The target is adenine phosphoribosyltransferase, a purine salvage enzyme, from a bacterium of the Terrabacteria group.

Target sequence: MSSPVRVLDELDAELRAASGLVREVPDFPEPGVLFRDISPMLADGRALAAVVAALGRGHDFDVVAGVEARGFLLGAAVAQAHGTGVVGLRKPGKLPEVAHRVDYRLEYGSASLELPAGTLRAGQRVLVVDDVLATGGTLNAACELVRSAGSEVAAATVVLELTALGGRNKVPDVALHALLTA

The site centres on an exposed strand flanked by loops and helices, and the binder is a 73-residue miniprotein.

Starting binder sequence: SAEEEARIRARAERVLAPLRKRHRERYGGTEEDDHLVRGEIAGVKNDILTLKVIYTDDDGDGDYYYLFVFMNQ

In silico complex, binder last:
Amino acid sequence: MSSPVRVLDELDAELRAASGLVREVPDFPEPGVLFRDISPMLADGRALAAVVAALGRGHDFDVVAGVEARGFLLGAAVAQAHGTGVVGLRKPGKLPEVAHRVDYRLEYGSASLELPAGTLRAGQRVLVVDDVLATGGTLNAACELVRSAGSEVAAATVVLELTALGGRNKVPDVALHALLTA
Amino acid sequence: SAEEEARIRARAERVLAPLRKRHRERYGGTEEDDHLVRGEIAGVKNDILTLKVIYTDDDGDGDYYYLFVFMNQ
């Protein structure tokens, strides 16, 4: 078992305010369905600044890896705020040259993530960033992809964890931080 | 089980149908454009299906949001 990361900071006032911008619409598109979307939170400049600061806080890293698609936006913002570069982990068929690929199972289906050639170097410490942690398959695959390049996963950070789905348990041996839970 | 997986997929497709209809109405499309509104089953737990709905163009780059579908209401 890895050494414990410092217990996460309390949600500060700016992040609490940001969480109020998560949009929820019951009975959409039909009865018995709940729509939930973090886009309005990310569209607000103060909320976005708070989110970006929180995603990178307390971690030492050399480069950010953002998971397609919203992890690109968040990853780039975190990288810029911390003075690092960013690498996009992409769905298959988008990259001209692929260094590594990881295939994984979704609950009902399968997927892949690919690492662009010439981006990560062995021994780098990588912060993995995505928007939502659901069942954990995608985030675990992102971490595996980083490791396949010989890099180290410094931490994995997400804006929102859907705790009922247990995805945190799918990503063992990683310092995993979620800003919000639902 | 294969029966439960089929039931979950069928429920997801039923939820996608009105979304695809709304998309066609908004952008003047036909059923041939329904592939631009995709659903990915993110998980099923405690009788709640978490469905990631992805709106894509031909490049596969798009926005998405989550629906929480109550299976046994």
């Amino acid at each position: 078992m890895s050494s414990p990361v410092r217990v996460l900071d309390e949600l500060d006032a700016e992040l609490r305010a940001a969480s109020g911008l998560v949009r929820e619409v019951p009975d959409f598109p039909e009865p018995g369905v709940l729509f939930r979307d973090i886009s309005p939170m990310l569209a607000d400049g103060r909320a976005l600044a708070a989110v970006v600061a929180a995603l990178g806080r307390g971690h030492d890293f050399d480069v950010v890896a953002g998971v397609e698609a919203r992890g690109f936006l968040l990853g780039a913002a975190v990288a810029q705020a911390h003075g690092t570069g960013v690498v996009g982990l992409r769905k298959p068929g988008k990259l001209p040259e692929v260094a590594h690929r990881v295939d994984y199972r979704l609950e009902y289906g399968s997927a892949s993530l690919e690492l662009p050639a010439g981006t990560l170097r062995a021994g780098q410490r990588v912060l993995v960033v995505d928007d939502v942690l659901a069942t954990g398959g995608t985030l675990n695959a992102a971490c595996e992809l980083v490791r396949s390049a010989g890099s180290e996963v410094a931490a994995a950070t997400v804006v929102l964890e859907l705790t009922a789905l247990g995805g945190r348990n799918k990503v063992p041996d990683v310092a995993l931080h979620a800003l919000l839970t639902a | 089980s294969a029966e439960e997986e089929a039931r979950i997929r069928a429920r997801a497709e039923r939820v996608l149908a009105p979304l695809r209809k709304r998309h066609r109405e908004r952008y003047g499309g036909t059923e041939e454009d329904d592939h631009l509104v995709r659903g990915e089953i993110a998980g099923v737990k405690n009788d709640i299906l978490t469905l990631k709905v992805i709106y894509t163009d031909d490049d596969g780059d798009g926005d998405y949001y989550y629906l929480f579908v109550f299976m046994n209401q």

The binder's third strand pairs with target residues Gly32 to Arg36, while its helix lies against the target's Phe28 and Pro29. All structures and effects on binding described here come from computation, and none has been measured. Each mutant is made from the best design so far, called the current lead, and compared with it.

## Mutant 1

Problem: What does arginine in place of Tyr66 do on the binder's third strand?

Solution: It is predicted to impair binding severely. Tyr66 makes a backbone hydrogen bond with target Arg36 and rests against Val132, whereas the mutant has no reliable modelled pose. A positive charge probably suits neither the nonpolar valine nor the nearby arginine. Tyr66 stays.

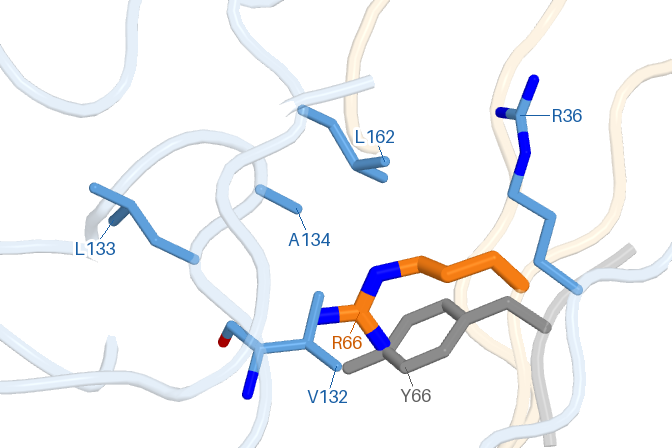
Arginine (orange) in place of Tyr66 (gray), with target residues including Arg36, Val132 and Leu162 in blue. Dashes in these pictures mark polar contacts in a single prediction; the description keeps to bonds found in a majority of the models.

## Mutant 2

Problem: How does leucine in place of Tyr64, on the same strand, fare?

Solution: Predicted binding is essentially unchanged, and the swap is not kept. Leucine still touches target Arg70 but gives up hydrogen bonds to Arg70 and Asp131, and binder Asp63 loses its salt bridge to Arg70. These polar contacts apparently add little net benefit.

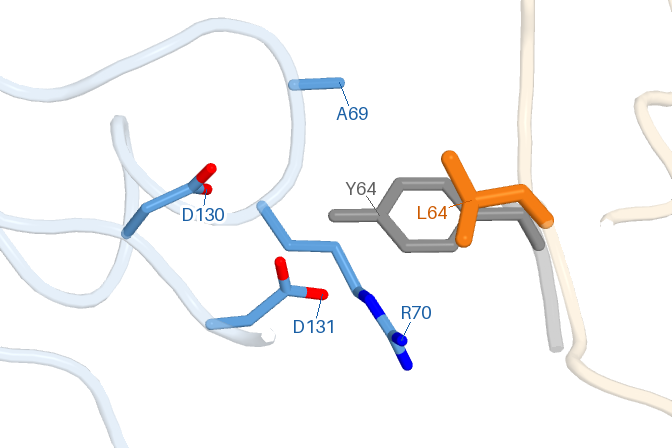
Leucine in place of Tyr64, beside target Arg70 and Asp131.

## Mutant 3

Problem: What follows from serine in place of Val69, further along the third strand?

Solution: The swap is expected neither to help nor to hurt, so valine remains. Contact with target Val33 gives way to a backbone hydrogen bond with Leu34, and the binder shifts. Its Tyr65 gains a hydrogen bond to target Asp131, while its Thr50 leaves target Leu165. Such gains and losses may cancel.

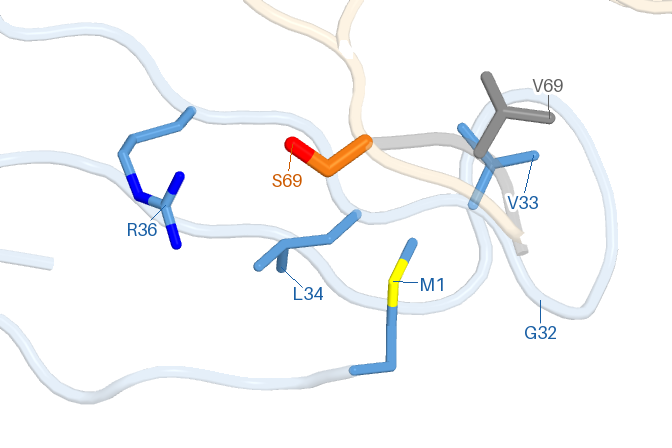
Serine in place of Val69, near target Val33 and Leu34.

## Mutant 4

Problem: What is the effect of asparagine in place of Phe70, late in the third strand?

Solution: Predicted binding is greatly improved, and this mutant becomes the current lead. Both residues touch target Gly32 and share a backbone hydrogen bond with it, so the contacts do not explain the gain. Possibly a small polar group suits this spot better than a large ring with little to cover.

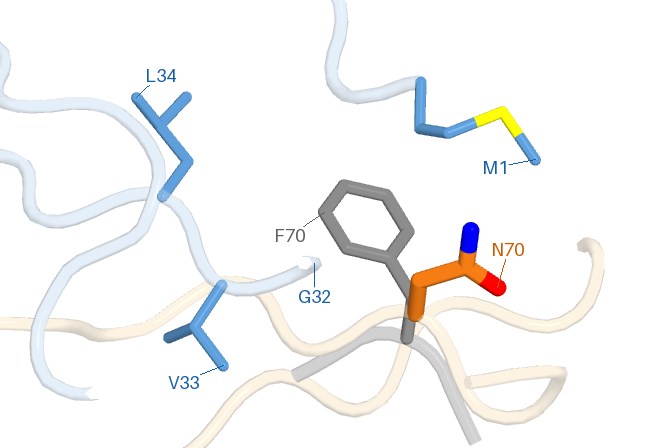
Asparagine in place of Phe70, with target Gly32, Val33 and Leu34.

## Mutant 5

Problem: How does valine in place of Ile41 affect the binder's first strand?

Solution: Predicted binding stays about level, and isoleucine is retained. Either side chain meets target Tyr108, although binder Arg9 loses its contact with that ring. Isoleucine's extra carbon seems to matter little.

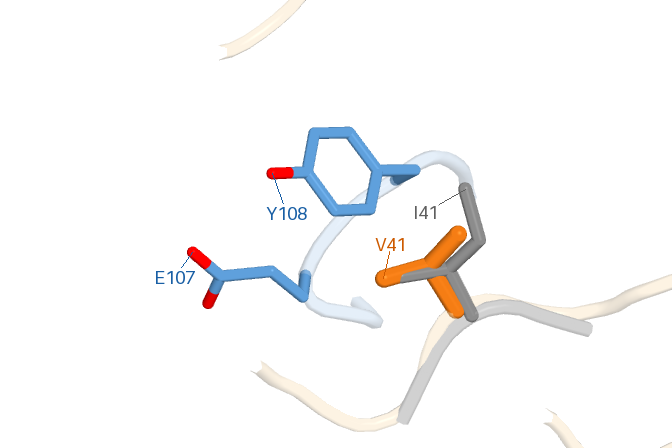
Valine in place of Ile41, beside target Glu107 and Tyr108.

## Mutant 6

Problem: What happens with arginine in place of Asp61, in the loop before the third strand?

Solution: This is expected to hurt badly. Aspartate forms a salt bridge with target Lys94, despite lying near the negative Glu68. With arginine, the binder cannot be placed with confidence. Repulsion from the lysine plausibly outweighs any attraction to the glutamate, and Asp61 is kept.

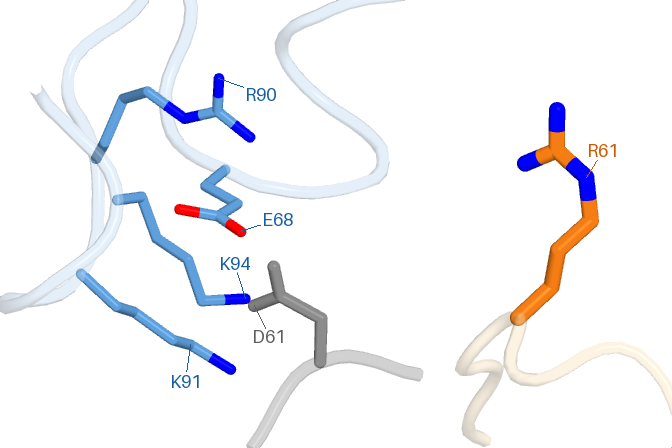
Arginine in place of Asp61, overlaid on the current lead's pose near target Glu68, Lys91 and Lys94.

## Mutant 7

Problem: What does tyrosine in place of the third strand's Val69 do?

Solution: Predicted binding is sharply reduced, so valine stays. Tyrosine still touches target Val33, but binder Asn70 and Gln73 both lose hydrogen bonds to the backbone of target Gly32. Since serine is tolerated here in the earlier design, the likely trouble is bulk prying the end of the strand away.

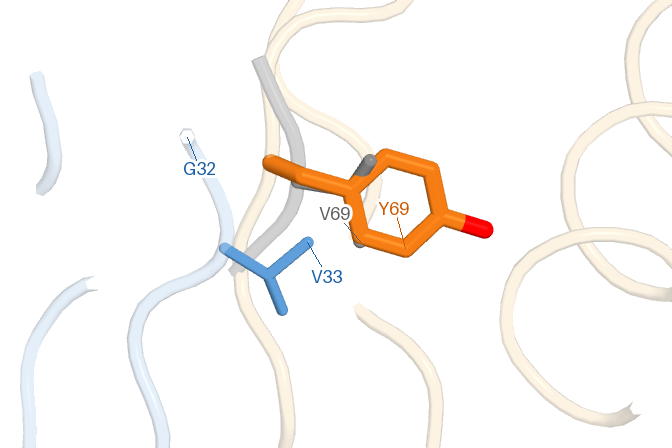
Tyrosine in place of Val69, with target Gly32 and Val33.

## Mutant 8

Problem: How does the design respond to isoleucine in place of Phe68, also on the third strand?

Solution: The swap is predicted to impair binding and is dropped. Phenylalanine reaches target Ser2, Leu34, Arg36 and Leu162. Isoleucine keeps only the packing and backbone hydrogen bond with Leu34, suggesting that it is too short to span this surface. Binder Lys52 also comes near the like-charged target Lys91.

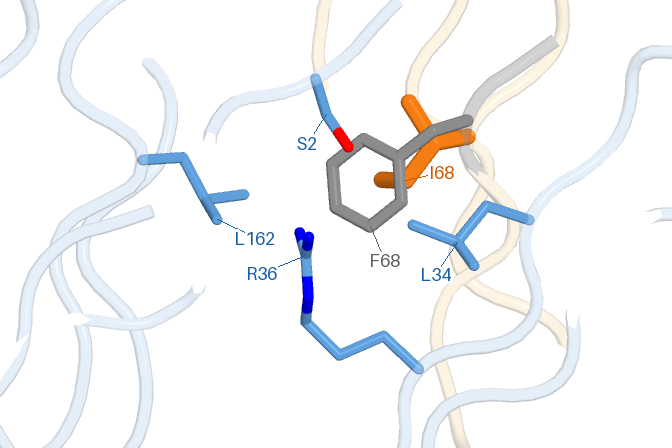
Isoleucine in place of Phe68, among target Ser2, Leu34, Arg36 and Leu162.

## Mutant 9

Problem: What comes of isoleucine in place of Glu5, early in the binder's helix?

Solution: No real change in binding is predicted, and Glu5 remains. Both residues lie against target Tyr108, so a more hydrophobic side chain appears to offer that ring nothing extra.

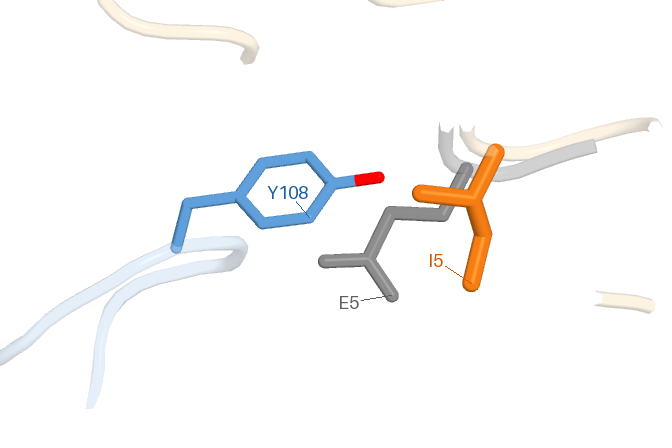
Isoleucine in place of Glu5, next to target Tyr108.

## Mutant 10

Problem: How does serine in place of the third strand's Tyr66 fare?

Solution: Serine is expected to hurt greatly and is not adopted. In the current lead, tyrosine covers target Val132 and Leu162 while its backbone pairs with Arg36. The mutant yields no dependable pose. Together with the arginine result, this suggests that the patch needs a large, uncharged side chain.

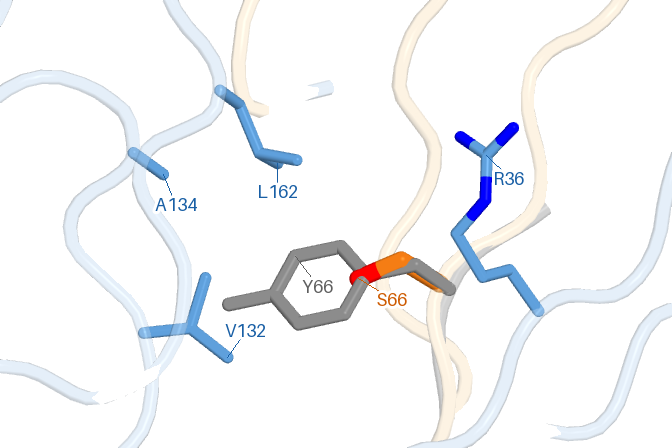
Serine in place of Tyr66, overlaid on the current lead's pose by target Arg36, Val132 and Leu162.

## Mutant 11

Problem: What is the effect of leucine in place of Ala42, on the first strand?

Solution: Leucine is predicted to improve binding and joins Asn70 in the current lead. Alanine only grazes target Glu107, Ala134, Thr135 and Leu165. The longer side chain settles against Leu165, probably burying nonpolar surface that alanine leaves open.

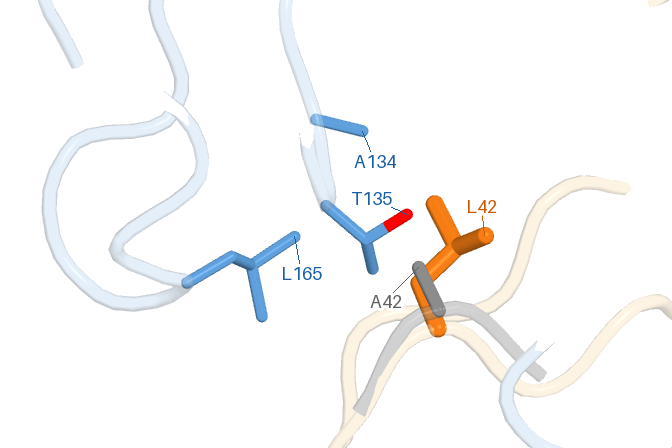
Leucine in place of Ala42, near target Ala134, Thr135 and Leu165.

## Mutant 12

Problem: What happens with tyrosine in place of Leu67, midway along the third strand?

Solution: Predicted binding is improved, and the swap is carried forward. Leucine contacts target Val33 and Phe35, and tyrosine keeps both while extending to Phe28 and Pro29. Aromatic rings pack well against phenylalanine and proline, which may account for the gain. Elsewhere, binder Tyr64 gains a hydrogen bond to the backbone of target Arg70.

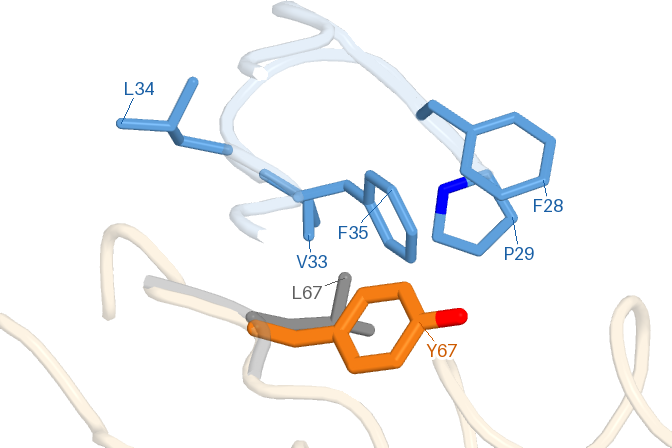
Tyrosine in place of Leu67, with target Phe28, Pro29, Val33 and Phe35.

## Mutant 13

Problem: What does leucine in place of Glu40 do on the first strand?

Solution: It leaves predicted binding much the same and is not kept. Leucine makes fuller contact with target Leu106, which glutamate merely brushes, but binder Asp61 now sits near the like charge of target Glu68. The effects may offset each other, or both may be minor.

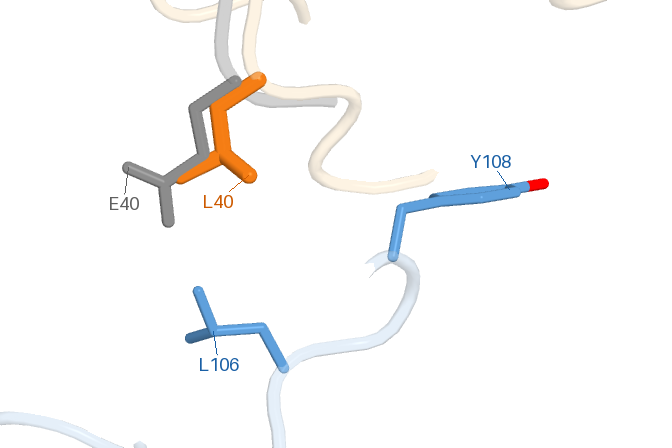
Leucine in place of Glu40, beside target Leu106 and Tyr108.

## Mutant 14

Problem: What follows from threonine in place of Tyr67 on the third strand?

Solution: Predicted binding is reduced, so tyrosine stays. Threonine holds target Val33 and Phe35 but falls short of Phe28 and Pro29, supporting the idea that reach matters here. Binder Asp61 also loses a salt bridge to target Lys91, though binder Asp63 gains one to target Arg70.

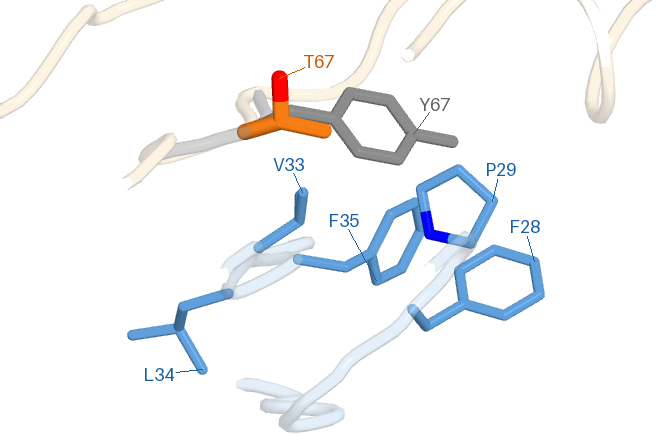
Threonine in place of Tyr67, with target Phe28, Pro29, Val33 and Phe35.

## Mutant 15

Problem: How does leucine in place of the third strand's Phe68 compare?

Solution: It is expected to hurt, and phenylalanine is retained. Like isoleucine, leucine preserves the packing and backbone bond with target Leu34 but loses Ser2, Arg36 and Leu162. Hydrophobicity alone seems insufficient without the breadth of the ring.

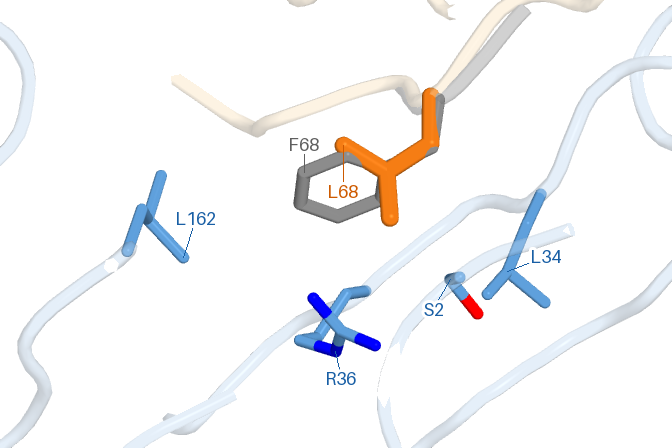
Leucine in place of Phe68, among target Ser2, Leu34, Arg36 and Leu162.

## The resulting design

The best design carries leucine in place of Ala42, tyrosine in place of Leu67 and asparagine in place of Phe70. Its predicted binding is greatly improved over the start, and its interface is modelled with confidence.

Final binder sequence: SAEEEARIRARAERVLAPLRKRHRERYGGTEEDDHLVRGEILGVKNDILTLKVIYTDDDGDGDYYYYFVNMNQ

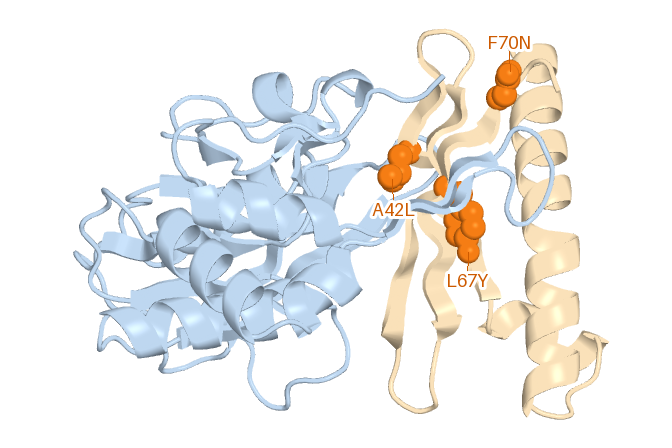
The whole final complex, with the target pale blue, the binder pale orange and the side chains that differ from the start as orange spheres.

The predictions favor a binder strand that pairs with the target's backbone from Gly32 to Arg36 and carries aromatic rings at its centre. Tyr66 covers target Val132 and Leu162, Tyr67 reaches target Phe28 and Pro29, and Phe68 spans target Leu34, Arg36 and Leu162. Around this core, they favor leucine at binder position 42 against target Leu165, asparagine over phenylalanine at 70, and aspartate at 61 near the target's lysines.

Binder positions 5, 40, 41 and 64 tolerate the swaps tried, with no predicted gain. The choices to avoid, on these predictions, are smaller nonaromatic side chains at 66 to 68, arginine at 61 or 66, and a bulky ring at 69.